Nanobody design against glycine cleavage system protein H

Target, protein H from Bombilactobacillus: MADKTEEQYFWQEKLDNQHIRLGLNSAGQDEVGEVSFVDFPDDLKEVQAGDPIVSVEGAKSVTELESPIAGHVAKVNVDLLDHPEKINNDNHNDNWVIELY

Starting nanobody (VHH): QVQLQESGGGLVQAGGSLRLSCAASGSSGGFKSMGWYRQAPGKQREFVAISYQGQEYYAGSVKGRFTISRDNAKNTVYLQMNSLEPEDTAVYYCNVRQERERYWGQGTQVTVSA

The predicted pose of the binder on its target:
Amino acid sequence: MADKTEEQYFWQEKLDNQHIRLGLNSAGQDEVGEVSFVDFPDDLKEVQAGDPIVSVEGAKSVTELESPIAGHVAKVNVDLLDHPEKINNDNHNDNWVIELY
Amino acid sequence: QVQLQESGGGLVQAGGSLRLSCAASGSSGGFKSMGWYRQAPGKQREFVAISYQGQEYYAGSVKGRFTISRDNAKNTVYLQMNSLEPEDTAVYYCNVRQERERYWGQGTQVTVSA
């Protein structure tokens, strides 16, 4: 069941610099619901598929979402720290979570 | 109970430098996030720089000119501002984040004259 997170919950987008951005697709957004708090795991430098890459908090629960792919972490979307609700909008420039290479 | 004490603002000519400091107290642990925001007259507060989990992030408008750093032993975050431009004129606010809480400083004025 954990092996299905990559296709079920995340869009992936290759950038001009060949980095891959990940964000929640509509199924992932439905899974987490309304989000009031976003945080990222400590020491995100390199991830494997299945590793946690973002924590989201809704009304009463915290959900840890796992990477669908392996990669080196270039950066995370720190704008979500100020504006966690953006994780649920439709704009990939706003709702992305992590950038890998 | 977190208290923030900002310093380092002032008046400087274009091309000059300033270093802002913000000391945080009232917590025994470190802060996951320490950073700087600014608000120019008539504009909304905007992100400048953040030190988050050992990495530094910058707004595009300041990248290459500003450097954020922190001293975790003193719970102090710094903003070195080089090559200042009149457009950098704003009140600069320190912000720290601990768990689910955000704390703001009172702001320090930075004025860059042509």

The target site combined acidic residues (Asp39, Asp42, Glu57, Asp82) with nonpolar ones (Phe37, Phe40, Val76, Val78, Leu81). In the starting nanobody, Lys32 in CDR1 and Tyr52 and Gln53 in CDR2 met the target's Asp39 to Asp42 stretch, which ran from a strand into a loop. Ile50 and Tyr57 in CDR2 lay against helical target Val78. Framework Tyr37 hydrogen-bonded to target Asp82, and CDR3 supplied Arg97, Arg100 and Arg102. Numbering is sequential along each chain, with no antibody scheme.

All structures and mutation effects here were computed, and none was measured. Each trial was compared with the parent sequence, meaning the best design up to that point.

Trial 1. The Y57F, R100L mutant was predicted to bind far less avidly than the parent sequence. Binder Tyr57 had rested on target Lys75 and Val78, while Arg100 had touched target Phe37 and formed a salt bridge with Glu57. Phenylalanine lacks the hydroxyl and leucine lacks the charge. Either loss could have mattered, as the variant had no reliable pose to inspect.

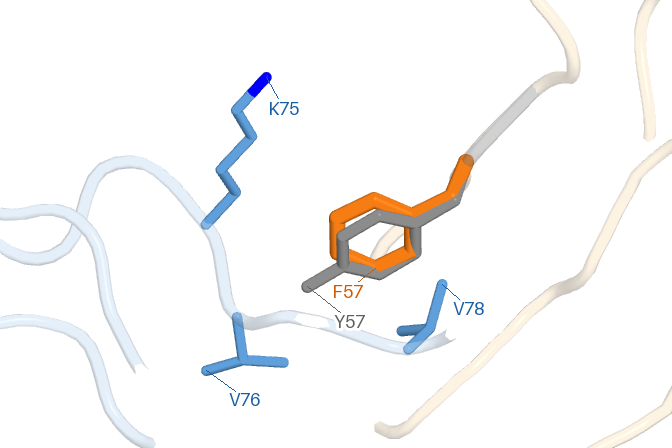
Y57F overlaid on the parent's pose near target Lys75, Val76 and Val78, with the old side chain gray, the new one orange and target residues blue. The close-ups each come from a single predicted structure, whose polar contacts are dashed; the text follows the consensus of the predictions, so the two can differ.

Trial 2. For the K32N, Q55I, R102K variant, predicted affinity fell, and its placement was uncertain. Binder Lys32 had paired with target Asp39 and Asp42, Arg102 had paired with Asp82, and Gln55 in CDR2 had only grazed Ala74. Lysine keeps the charge at 102, so neutralizing position 32 seemed the likelier cause.

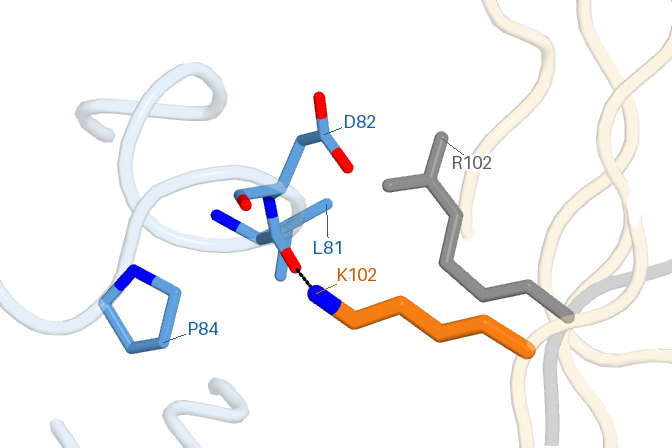
R102K beside target Leu81, Asp82 and Pro84.

Trial 3. Carrying Q53V, R97D and R100I, the modelled complex appeared far less stable, with no dependable pose. Binder Gln53 had hydrogen-bonded to target Asp42 and the Phe40 backbone, which a valine side chain cannot do. Arg97 had lain on target Phe37 and Leu81. The CDR3 mutations also removed two positive charges and added a negative one, probably a poor match for this acidic surface.

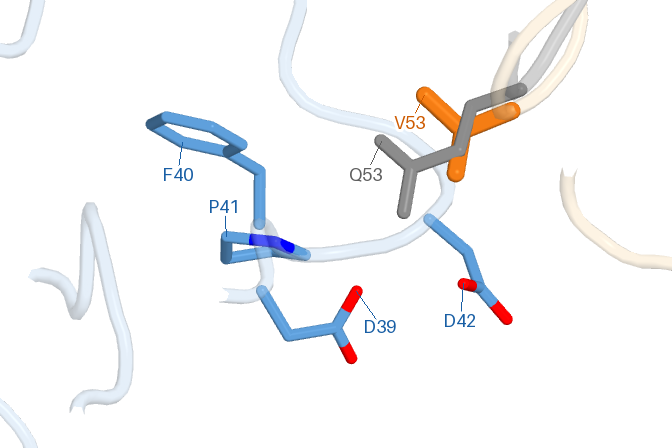
Q53V beside target Asp39 through Asp42.

Trial 4. The Q53L, Y57I, R100S mutant was expected to bind less avidly than the parent sequence. It gave up the binder's amide at 53, the ring over target Lys75 and Val78, and the charge facing target Glu57. No clear binding mode emerged to separate these effects.

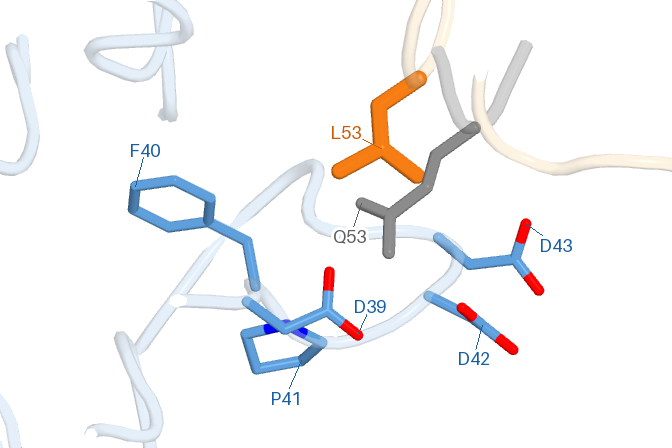
Q53L beside target Asp39 through Asp43.

Trial 5. For the Q53L variant, predicted affinity rose, and it became the parent sequence. Binder Leu53 packed on target Phe40 and Asp42 in place of glutamine's hydrogen bonds. Elsewhere, binder Tyr57 gained a hydrogen bond to the target's Val76 backbone, and Arg97 gained a salt bridge with Asp82. The interface may have settled more favorably as a whole. This single mutation also suggested that Y57I, R100S or both had caused the decline in trial 4.

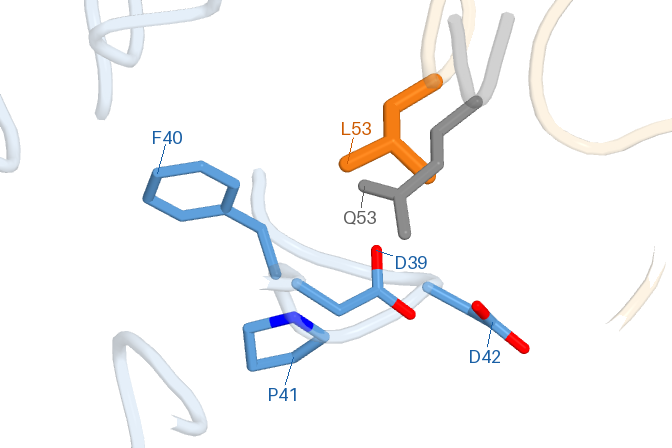
Q53L with target Asp39, Phe40, Pro41 and Asp42.

Trial 6. Carrying Y52W, R100W and R102Y, the modelled complex appeared much less stable and could not be placed reliably. Binder Tyr52 had hydrogen-bonded to target Asp39 and the Phe40 backbone while nestling against Phe40, Val76, Val78 and Leu81. Tryptophan may have been too large for that space, and the other mutations removed the charges paired with target Glu57 and Asp82.

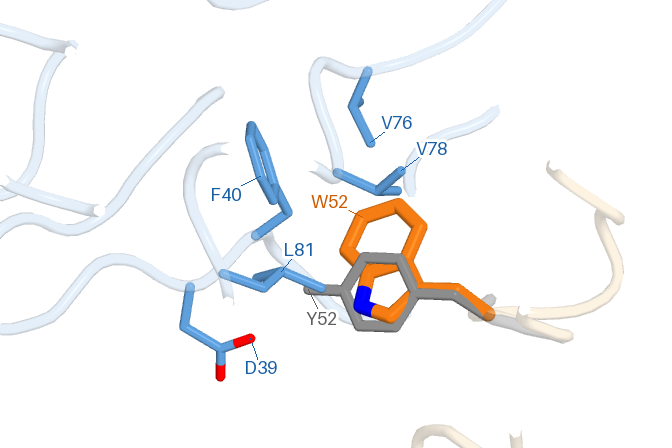
Y52W overlaid on the parent's pose among target Asp39, Phe40, Val76, Val78 and Leu81.

Trial 7. The Q55M, E99G mutant was predicted to bind more avidly and became the parent sequence. Binder Met55 brushed target Leu44, Ala74 and Lys75, where glutamine had brushed Val73, Ala74 and Lys75. Position 99 in CDR3 only skimmed target Phe37 before and after. These contacts did not explain the gain, though removing a negative charge near an acidic site might have helped.

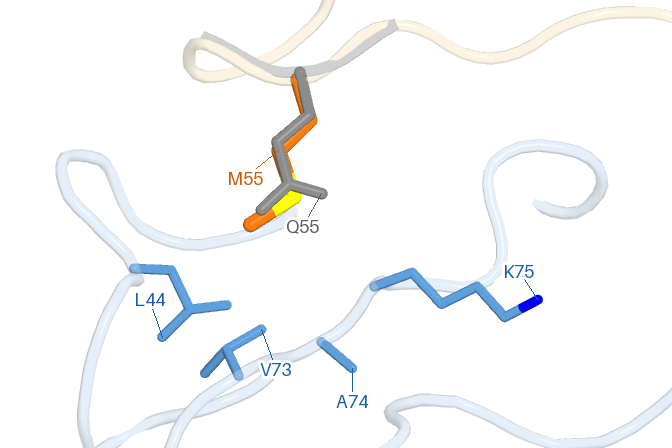
Q55M beside target Leu44, Val73, Ala74 and Lys75.

Trial 8. For the Y52F, L53Y variant, predicted affinity fell sharply. Binder Phe52 still packed on target Phe40, Val76 and Leu81, but lost the Val78 contact and both of tyrosine's hydrogen bonds. Binder Tyr53 left target Phe40 to lie against Asp42 and hydrogen-bond with it. The missing hydroxyl at 52 was a plausible cause, although it was not tested alone.

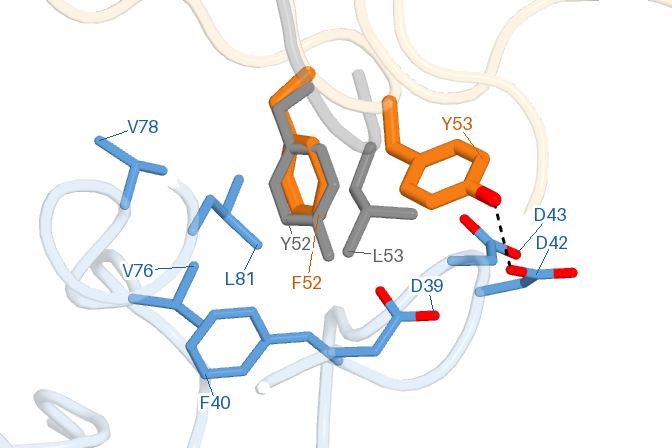
Y52F and L53Y with target Asp39, Phe40, Asp42, Val76 and Leu81.

Trial 9. Carrying L53P and Y57W, the modelled complex appeared far less stable. Binder Pro53 traded target Phe40 for packing on Asp42 and a backbone-to-backbone hydrogen bond with Asp43. Trp57 lay on target Lys75 and Val76, without tyrosine's hydrogen bond or Val78 contact. Binder Phe47 reached target Val78, Met55 reached Leu44 and Arg97 paired with Asp39, while Tyr52 lost Val76. The interface seemed to have shifted, and the new contacts apparently did not compensate.

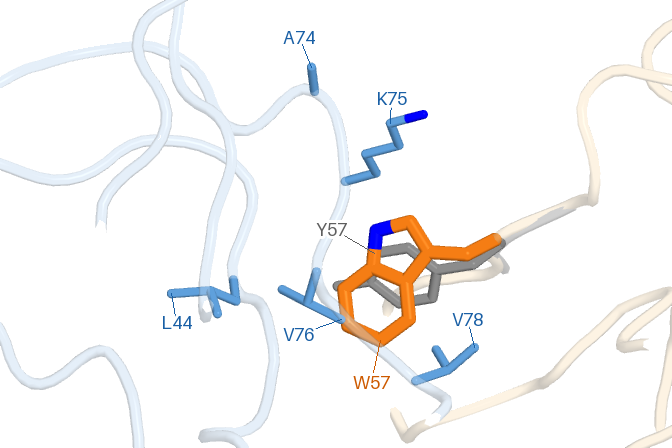
Y57W near target Lys75, Val76 and Val78, with the parent overlaid on the variant's pose.

Trial 10. The K32R, L53N, R102D mutant was expected to bind more avidly and became the parent sequence. Binder Arg32 kept the bonds to target Asp39 and the Phe40 backbone, and packed on Asp42 instead of forming a salt bridge with it. Asn53 replaced leucine's packing on target Phe40 with hydrogen bonds to the Phe40 and Pro41 backbone, and also touched Asp42. Its short amide may have suited this loop, though no mutation was isolated. Binder Asp102 made no lasting contact, but Arg97, now off target Leu81, still paired with Asp82, perhaps making Arg102 dispensable.

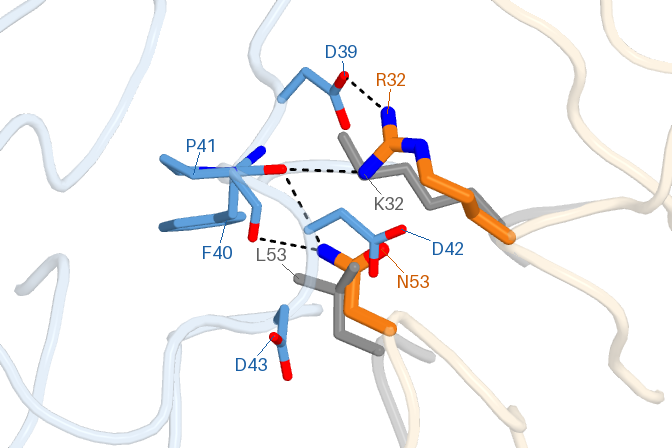
K32R and L53N beside target Asp39 through Asp43.

Trial 11. For the N53R, Y57W variant, predicted affinity dropped steeply, and no trustworthy pose was found. Binder Asn53 and Tyr57 had both hydrogen-bonded to the target backbone, and their larger replacements may have disturbed that fit. A positive charge near target Asp42 was not enough to offset the losses.

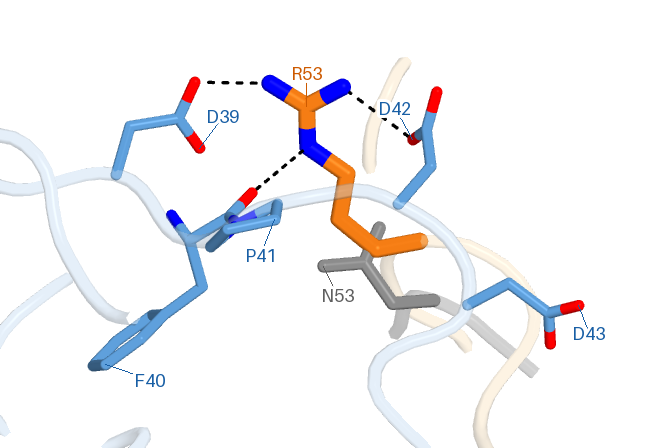
N53R beside target Asp39 through Asp43.

Trial 12. Carrying R32W and Y52M, the modelled complex appeared much less stable, with its arrangement unresolved. Binder Arg32 and Tyr52 had both bonded to target Asp39 and the Phe40 backbone. Tryptophan has no charge and methionine no hydroxyl, so this shared anchor was probably lost.

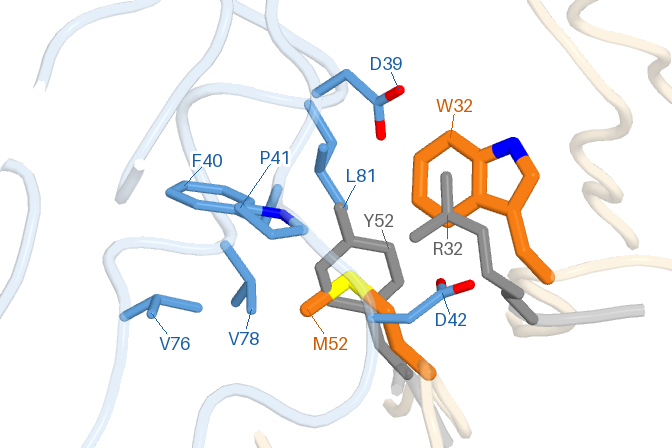
R32W and Y52M with target Asp39, Phe40, Asp42, Val76 and Leu81.

Trial 13. The R32Q, R97Q mutant was predicted to bind far less avidly and had no convincing pose. The binder's two arginines had formed salt bridges with target Asp39 and Asp82, respectively. Glutamine can donate hydrogen bonds but is shorter and neutral, which suggested that charge or reach mattered at one or both positions.

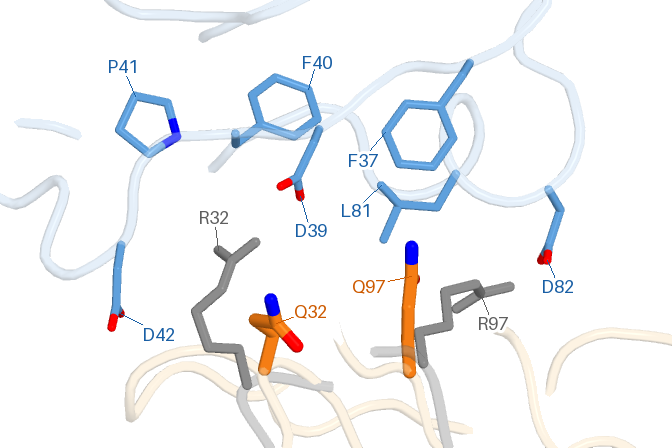
R32Q and R97Q overlaid on the parent's pose near target Asp39, Phe40, Leu81 and Asp82.

Trial 14. For the R32K, N53Q, D102Q variant, predicted affinity fell. Binder Lys32 regained the salt bridge with target Asp42, and Arg97 returned to Leu81. Gln53 kept both hydrogen bonds to the target backbone, and position 102 still had no steady partner. Positions 32 and 53 both stopped packing on target Asp42, but the contacts offered no clear explanation.

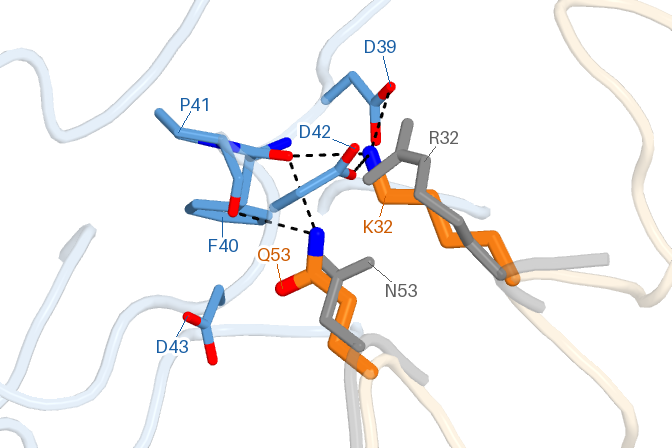
R32K and N53Q beside target Asp39 through Asp43.

Trial 15. Carrying R32G, Y57L and R100A, the modelled complex appeared far less stable and lacked a well-defined pose. Glycine and alanine removed the binder's charges opposite target Asp39 and Glu57, and leucine could not replace tyrosine's hydrogen bond to target Val76. The damage may have been cumulative.

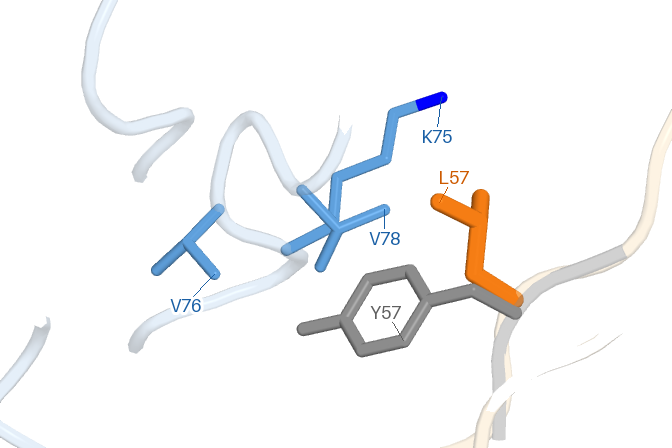
Y57L overlaid on the parent's pose near target Lys75, Val76 and Val78.

Trial 16. The R32K, Y57K mutant was expected to bind much less avidly, and its position on the target was unclear. Binder Lys32 had paired with target Asp39 in earlier designs, so suspicion fell more on Lys57. It replaced the ring lying on target Lys75 and Val78 with a charge that Lys75 could repel.

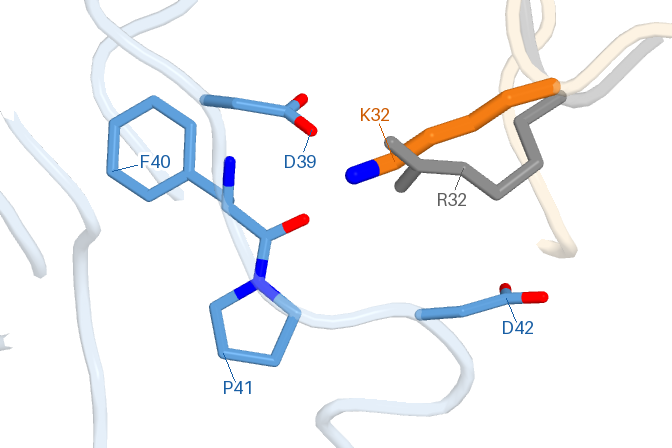
R32K overlaid on the parent's pose near target Asp39 through Asp42.

Trial 17. For the N53G, Y57F variant, predicted affinity fell sharply. Binder Gly53 made a backbone hydrogen bond with target Asp43 in place of asparagine's bonds to Phe40 and Pro41. Phe57 packed on target Lys75, Val76 and Val78 but lost the hydrogen bond. Binder Arg32 shifted its packing to target Asp39 and gained a salt bridge with Asp42. Binder Phe47 displaced Ile50 on target Val78, and binder Tyr37 stopped packing on Asp82. The lost bonds to the target backbone may have been holding CDR2 in register.

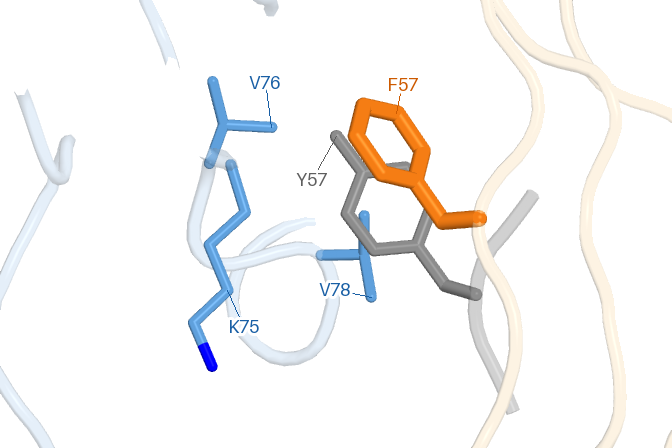
Y57F beside target Lys75, Val76 and Val78.

Trial 18. Carrying Y57E and R97M, the modelled complex appeared much less stable, with no reliable placement. Glutamate at binder position 57 might have paired with target Lys75, but offered no ring to cover Val78. Methionine at 97 could not keep the salt bridge with target Asp82. Both mutations also made the binder more negative, probably a drawback here.

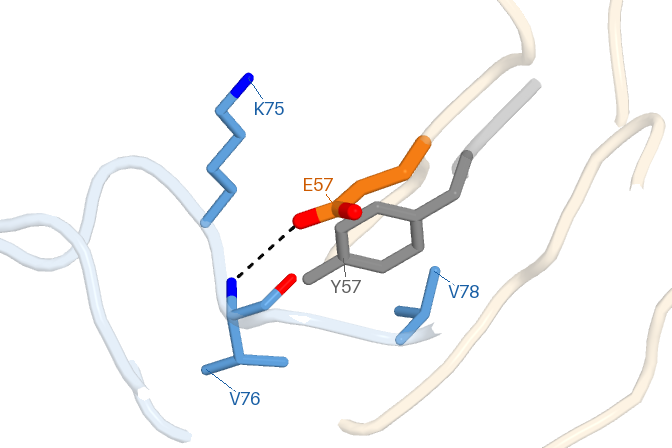
Y57E beside target Lys75, Val76 and Val78.

Trial 19. The R32Y, Y52D mutant was predicted to bind far less avidly, and its pose was uncertain. Binder Tyr32 lacked the charge that had paired with target Asp39. Asp52 put a like charge near that same residue and removed the ring from the target's nonpolar patch, both probably unfavorable.

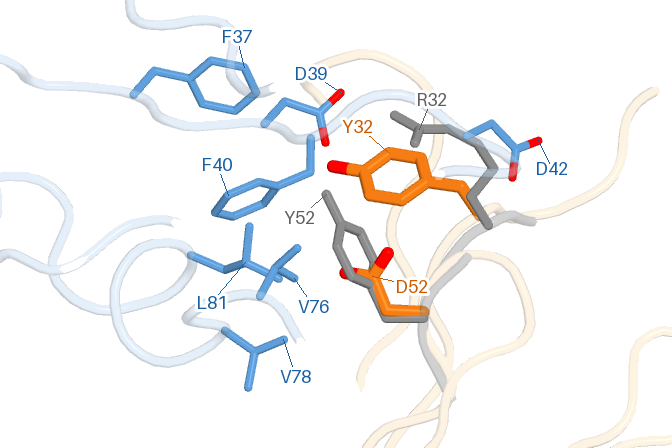
R32Y and Y52D overlaid on the parent's pose near target Asp39, Phe40, Val76, Val78 and Leu81.

The best design came from trial 10 and differed from the start by K32R, Q53N, Q55M, E99G and R102D. It had a confidently modelled interface and was predicted to bind far more avidly than the starting nanobody.

Final nanobody: QVQLQESGGGLVQAGGSLRLSCAASGSSGGFRSMGWYRQAPGKQREFVAISYNGMEYYAGSVKGRFTISRDNAKNTVYLQMNSLEPEDTAVYYCNVRQGREDYWGQGTQVTVSA

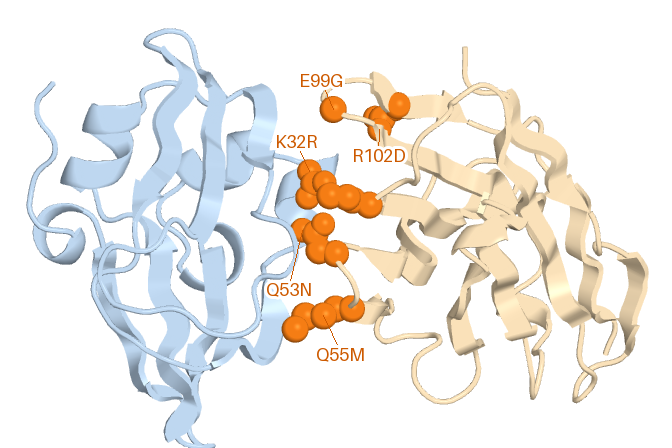
The whole final complex, with the target pale blue, the binder pale orange and side chains that differ from the start as orange spheres.

Most mutations came in groups, so the preferences at single positions remain inferences. The predictions favored positive binder side chains facing the target's acids: Arg32 at Asp39, Arg97 at Asp82 and Arg100 at Glu57 and Phe37. They also favored tyrosines that combined packing with hydrogen bonding, with binder Tyr52 linking target Asp39 and Phe40 to the Val76, Val78 and Leu81 patch, and Tyr57 covering Lys75 and Val78 while bonding to the Val76 backbone. Binder Ile50 on target Val78 and Tyr37 on Asp82 completed the interface but were never varied.

At binder position 53, the predictions favored a medium-sized side chain against the target's Phe40 to Asp42 loop, either leucine for packing or asparagine for backbone hydrogen bonds. Peripheral positions 55, 99 and 102 accepted methionine, glycine and aspartate. They argued against removing the positive charge at binder positions 32, 97 or 100, and against replacing Tyr52 or Tyr57, even with another aromatic residue.